Substitutions in a minibinder against a bacterial Cof hydrolase

The target is a bacterial hydrolase of the Cof subfamily, within subfamily IIB of the haloacid dehalogenase superfamily.

Target sequence: MKTLYVSDLDGTLLRTNQKTSDFTNKIINELVEEGLLFSYATARSYNTSHKVTEGMTADFPLIVYNGVFVRDNASGEMLLKNFFDEEIKEVVLELIEHDLSPIVYAYVDGVERFTFNIDEVNDVTLEFALTRENDSRYRPIKSLEELIAGEIFYLTLIDDESKLKPFYDKYKDKYHCFFQKDMYTGNQWLEIIPKNASKANAIKQLKDMLNCDRLVVFGDGVNDIDMFEIADEAYAVENAVDELKEIATGVIACNDEDGVAKWLYERVKGESIK

Starting binder sequence: LSPRVQRYLEMMRALFRAFDAGDDERVLALFKRRDGGGDDELARFNLAFMKSLTPEQIDEFREERVDKYDKR

Computed backbone of the complex, before any changes:
């Protein structure tokens, strides 16, 4: 019997300072070296995930961009991918016709980019992009042709709720959409990814690829409910939202106490860590 | 810098000047302009956030948003 273990990053595997602890790194590294089948599932990109997990082994695959990609950790090789069909370009055109200029995530000539029309984006979108101008993905452009270039996999809109809500309502059944206020700025976001891209679906594909029989997951937020629902066992950290705890197999120590690493060690070794 | 970025920076400079002067009403108006005419609640949230920052954090915020473009 082979078990796949998958953890969320932010609020779960990461401490509140948005990094894994030395303790978590040591435990995960030891267990993975001994054959533990592990992954994490995150909204973060591959590159950003590496920054927040510095010191952790690269000897397991990763689920990034909310399940849009599964990547080999060491090489960055794309193991599984979920791009939009070409019809997404028509969605971008429709958004622009309604004065909504998105950030478009795509591979352009084989390079991962986030592209935006620097002359057309609103001030809050420009602010988001400028704080990331040193990111290798940064791609300011001025033409529609450039905006929709490449293999698109993720759209982000930041604008008034009243302007975004009609498009959320229109597209939420055709694509996988996130419609929420950003906790740091308070701005309304609409994010659109391919219909079949989700943490749950990426985990199912990874489980099949690794020929695993069971799934154990760890999470903290409402965005973890989908992967909790497909797992054989699901553990909410103590800092998790009540809704997730209600459907969890159990509640474990909070992220700042390294709850995931402690639970994994006890499960695999049959003993508590002091 | 593009003219679009220059207009954004001018707005943010005015915002920091108004904040330094304690002119809350003007800071709120500038946040509402940046936010595309959103309601007063969002502007108040952002003003409260700025008021929660230490002087050192304000300097870092200004550097990240505005002052770094003056050092070219």

Nothing here is measured: every structure and every effect on binding is a computed prediction.

Step 1. Ser2Tyr+Arg34Gly alters the binder's N-terminal loop, where Ser2 grazes target Ile118, and helix 2, where Arg34 rests on target Asp123 and Val124 and forms a salt bridge with Glu127. The variant is predicted to bind less tightly than the starting design, which remains the current lead. Tyr2 lies against target Ile118, Pro140 and Lys142, but Gly34 loses the salt bridge, and binder Val5, Met11 and Phe45 give up some packing. These losses may outweigh the new aromatic contact.

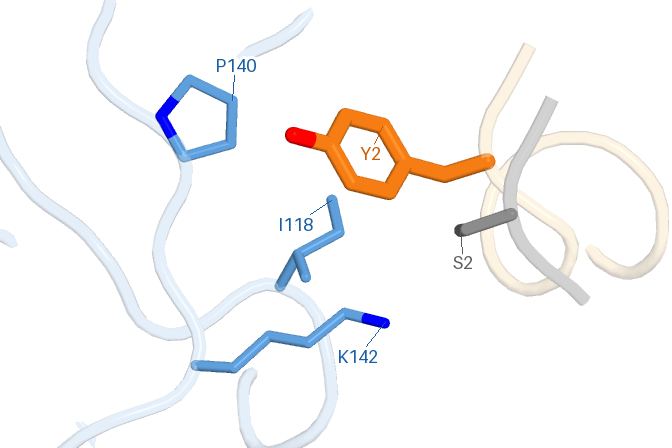
Ser2Tyr, with the old side chain in gray, the new one in orange, and target Ile118, Pro140 and Lys142 in blue. These views use one predicted model apiece and draw its polar contacts as dashes; a bond that most other predictions lack is treated as absent in the text.

Step 2. Met11Arg+Asn46Tyr replaces a helix 1 methionine that leans on target Asp123 and a helix 3 asparagine that skims target Thr185. The predicted classification is strongly affinity-reducing. No reliable bound arrangement emerges, so neither substitution can be singled out. Placing an arginine near an aspartate evidently does not guarantee a gain.

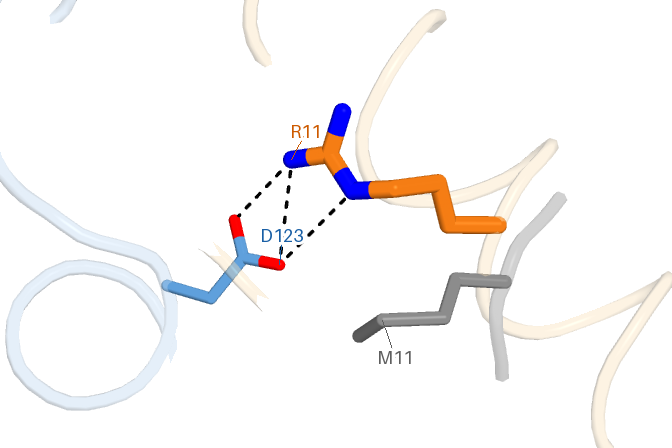
Met11Arg beside target Asp123.

Step 3. Met11Leu+Lys51Arg changes the same methionine, along with a helix 3 lysine that has no lasting contact with the target. Computed binding comes out stronger than for the current lead, and both substitutions are carried forward. Leu11 only brushes target Asp123, Arg51 finds no steady partner, and binder Arg65 loses its packing against target Glu127 while keeping the salt bridge. The contacts do not explain the gain, which could come from either substitution or both.

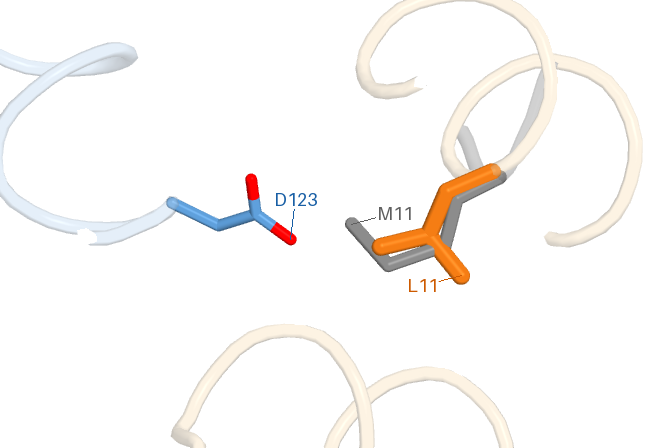
Met11Leu beside target Asp123.

Step 4. Arg4Lys+Arg72Phe replaces two binder arginines. Arg4, in helix 1, lies against target Asp119 and Leu126, hydrogen-bonds to the Val121 backbone and pairs with Asp123, while the C-terminal Arg72 pairs with target Glu133. Predicted binding deteriorates sharply, and the binder cannot be placed with confidence. Lysine keeps the charge but has fewer hydrogen-bond donors, and phenylalanine cannot form a salt bridge, so either may contribute.

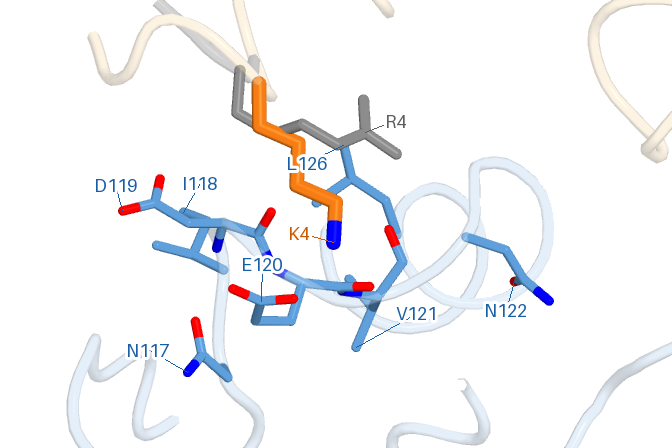
Arg4Lys, overlaid on the earlier design's pose, near target Asp119, Val121 and Leu126.

Step 5. Arg4Tyr+Arg72Gln puts neutral residues in place of the same partners of target Asp123 and Glu133. The binder is expected to hold the target far less avidly. The model offers no dependable complex, but removing two positive charges that face an acidic surface is a plausible cause.

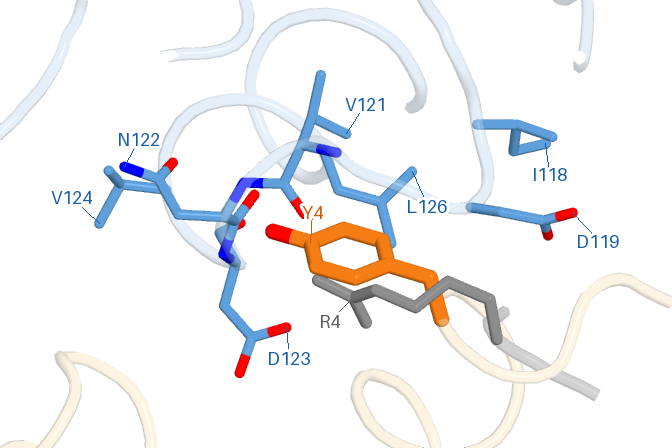
Arg4Tyr, overlaid on the earlier design's pose, near target Asp119, Val121 and Asp123.

Step 6. Arg4Gln+Tyr69Arg again changes the partner of target Asp123, together with a helix 4 tyrosine that touches and hydrogen-bonds to target Glu133. The modelled complex is much less tight than that of the current lead, and its geometry is uncertain. The binder's net charge is unchanged, which suggests that the shape and placement of side chains matter beyond overall charge.

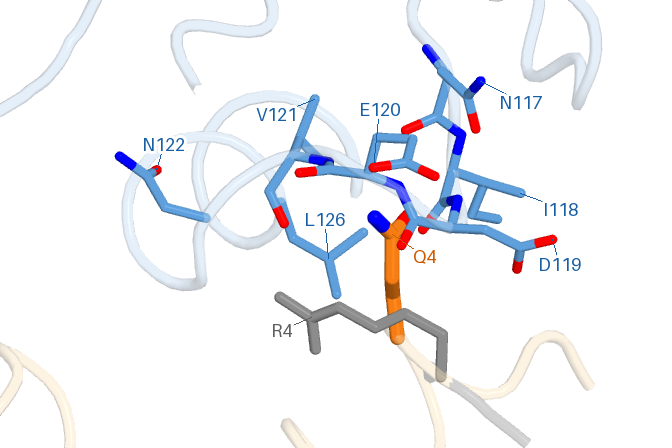
Arg4Gln, overlaid on the earlier design's pose, near target Asp119, Val121 and Leu126.

Step 7. Tyr69Leu changes only the tyrosine that meets target Glu133. The prediction classes it as strongly affinity-reducing, with no well-defined binding mode. Leucine lacks both the hydroxyl and the broad aromatic face, so one or both probably matter. Hydrophobicity alone appears insufficient here.

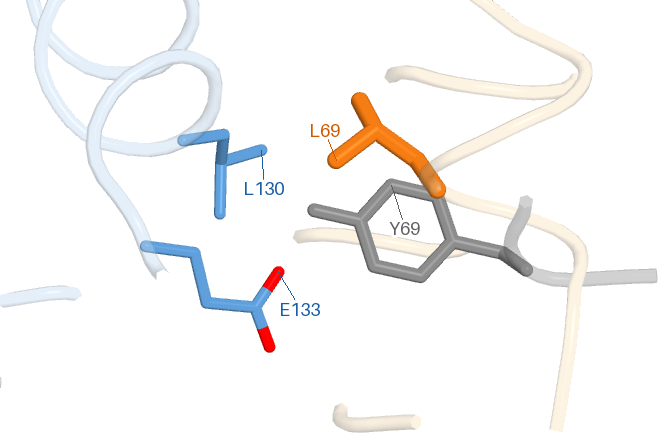
Tyr69Leu with target Leu130 and Glu133.

Step 8. Arg4Asn shortens the side chain that reaches target Asp119, Val121, Asp123 and Leu126. Predicted binding comes out about equal to that of the current lead, which is retained. Asn4 hydrogen-bonds to the target backbone at Ile118 and Val121, binder Ser2 bonds to target Asp119, and binder Arg7 takes over the salt bridge to target Asp123. This rearrangement seems to offset the missing arginine and some lost packing at binder Arg34 and Phe45. It also cautions against blaming steps 4 to 6 on the loss of Arg4 alone.

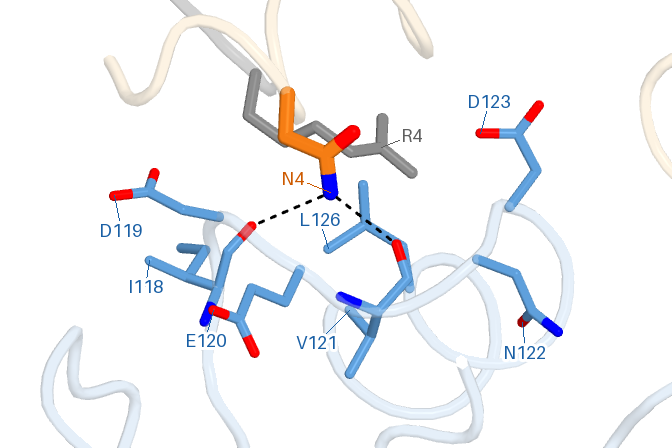
Arg4Asn with target Ile118, Asp119, Val121 and Asp123.

Step 9. Ser2Lys replaces a loop serine that, in the current lead, lightly touches target Asp119. Binding is predicted to deteriorate greatly, and no trustworthy pose is found. Repulsion from nearby target Lys142 is conceivable, but there are no contacts to confirm it.

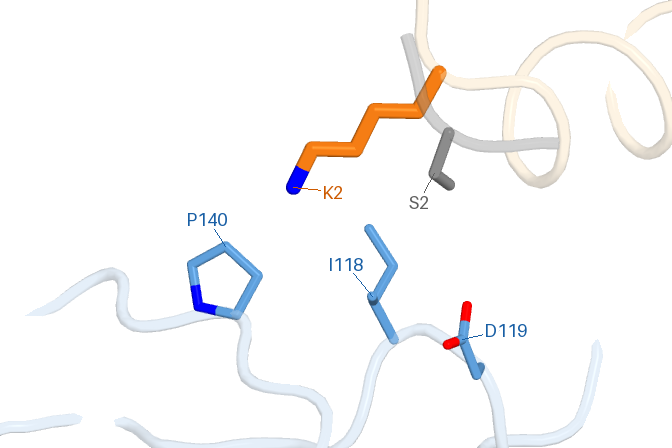
Ser2Lys with target Ile118, Asp119 and Pro140.

Step 10. Ser2Phe+Phe45Ser changes that serine and a helix 3 phenylalanine seated on the target loop of Tyr184, Thr185 and Gly186. The variant is expected to bind much less avidly. Phe2 meets target Ile118, Pro140 and Lys142, whereas Ser45 makes no sustained contact. As in step 1, a ring at position 2 apparently fails to make up for a contact removed elsewhere, though it could also carry a cost of its own.

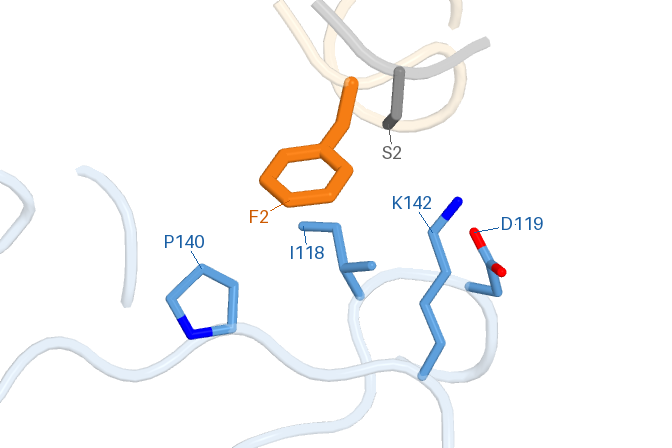
Ser2Phe with target Ile118, Asp119, Pro140 and Lys142.

Step 11. Arg34Gln+Gly36Val replaces the arginine that touches target Val124 and pairs with Glu127, plus a loop glycine just within reach of target Asp160. The predicted complex is far weaker than that of the current lead and has no settled orientation. Glutamine cannot preserve the ion pair, and a branched valine may strain a loop suited to glycine. The two effects cannot be separated.

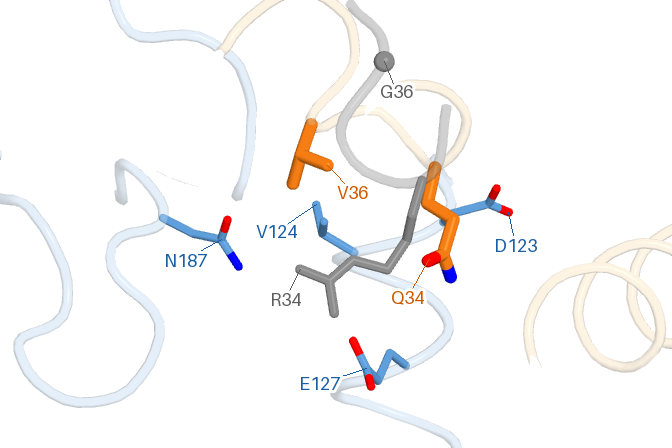
Arg34Gln+Gly36Val, overlaid on the earlier design's pose, with target Asp123, Val124, Glu127 and Asn187.

Step 12. Met12Ser+Arg65Lys alters a helix 1 methionine at the fringe of target Glu127 and a helix 4 arginine that pairs with that glutamate and rests on target Thr131. The computed classification is strongly affinity-reducing, and the interface is left unresolved. Lysine may not reproduce the reach and flat guanidinium group of arginine, or serine may destabilize helix 1.

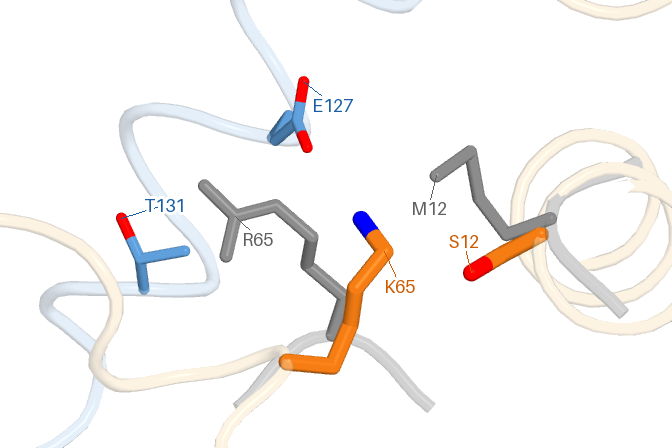
Met12Ser+Arg65Lys, overlaid on the earlier design's pose, with target Glu127 and Thr131.

Step 13. Arg65Asn changes only the arginine that contacts target Glu127 and Thr131. Modelled binding comes out far weaker than for the current lead, without a credible bound structure. Asparagine is short and neutral, so this result and step 12 are consistent with a need for both the length and the charge of arginine.

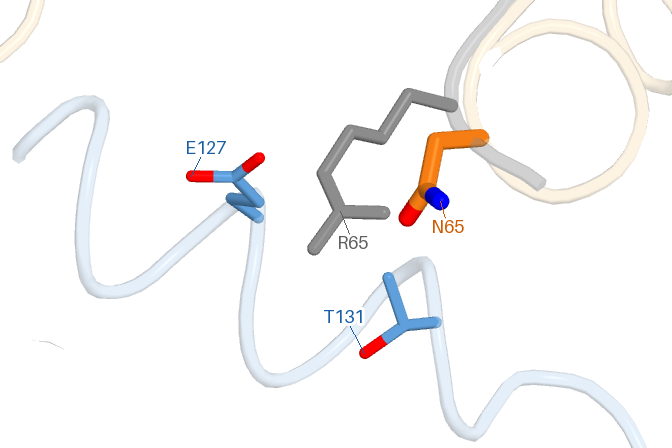
Arg65Asn, overlaid on the earlier design's pose, with target Glu127 and Thr131.

Step 14. Arg26Lys exchanges basic residues at a helix 2 position with no regular target contact. Predicted binding persists essentially unchanged, and the substitution is not kept. Lys26 also stays clear of the target, which probably explains the tolerance.

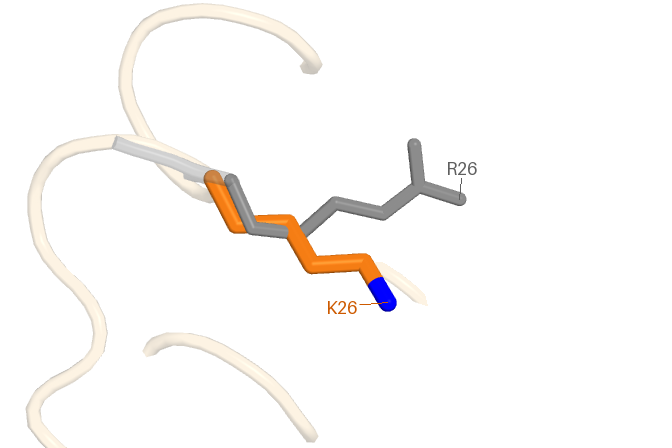
Arg26Lys, with no target residue close enough to be drawn.

Step 15. Tyr69Trp replaces the helix 4 ring that lies against target Glu133 and hydrogen-bonds to it. The binder is predicted to bind more avidly, and this variant becomes the current lead. Trp69 gives up the hydrogen bond but spans both target Leu130 and Glu133, and binder Arg65 regains its packing against target Glu127. Taken with the leucine of step 7, this suggests that a broad aromatic surface matters more here than the hydroxyl.

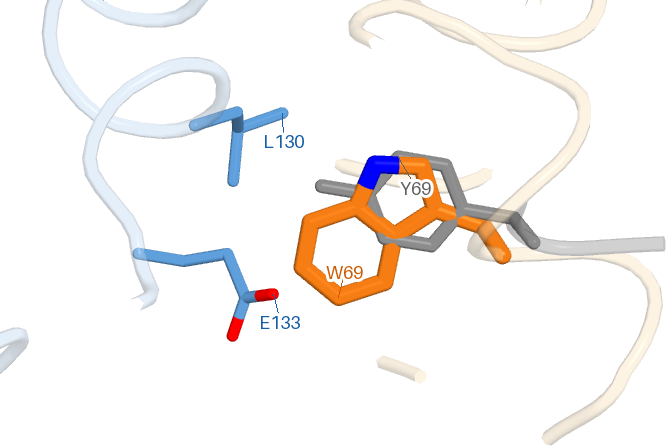
Tyr69Trp with target Leu130 and Glu133.

Step 16. Phe45Tyr+Glu64Thr adds a hydroxyl to the ring seated on target Tyr184, Thr185 and Gly186, and replaces a helix 4 glutamate that grazes target Thr131. The variant is predicted to bind far less tightly than the current lead. Tyr45 no longer rests on target Tyr184, Thr64 remains marginal, and binder Lys68 loses its packing against target Glu133. The hydroxyl may fit the loop poorly, or the β-branched threonine may disturb helix 4.

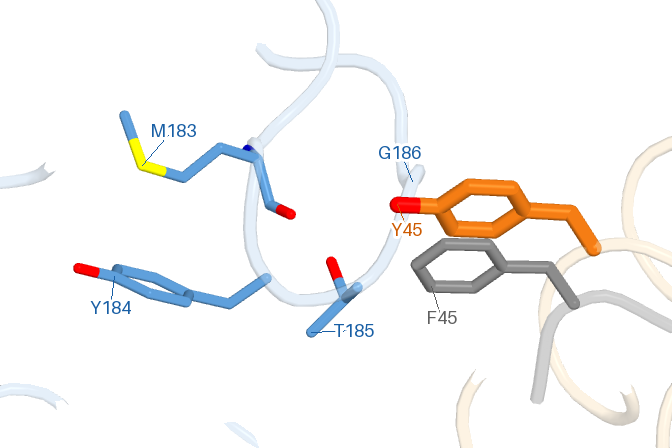
Phe45Tyr with target Met183, Tyr184, Thr185 and Gly186.

The best design overall is that of step 15, carrying Met11Leu+Lys51Arg+Tyr69Trp. It is predicted to bind far better than the starting design, with a confidently modelled interface.

Final binder sequence: LSPRVQRYLELMRALFRAFDAGDDERVLALFKRRDGGGDDELARFNLAFMRSLTPEQIDEFREERVDKWDKR

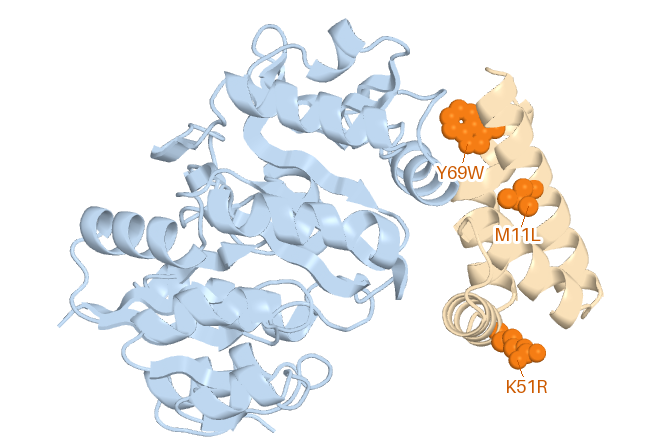
The whole final complex, with the target in pale blue, the binder in pale orange and the side chains that differ from the start as orange spheres.

Against this target, the predictions favor long basic side chains facing an acidic stretch: binder Arg4 at target Asp123, Arg34 and Arg65 at target Glu127, and Lys68 and Arg72 at target Glu133. The evidence is most direct for Arg65, whereas position 4 also accepts asparagine, apparently with help from Arg7.

They also favor aromatic packing among these ion pairs. Binder Tyr8 lies along the target helix from Asp123 to Leu130, and a large ring at position 69, preferably tryptophan, covers target Leu130 and Glu133. Binder Val5 meets target Ile118, while Leu42 and Phe45 hold the target loop around Gly186. Leu11 and Arg51 are favored as a pair, for reasons that remain unclear.

The predictions disfavor leucine at binder position 69, asparagine at 65 and lysine at 2. Replacing Arg34, Phe45 or Arg72 also looks costly, although that evidence comes only from paired substitutions.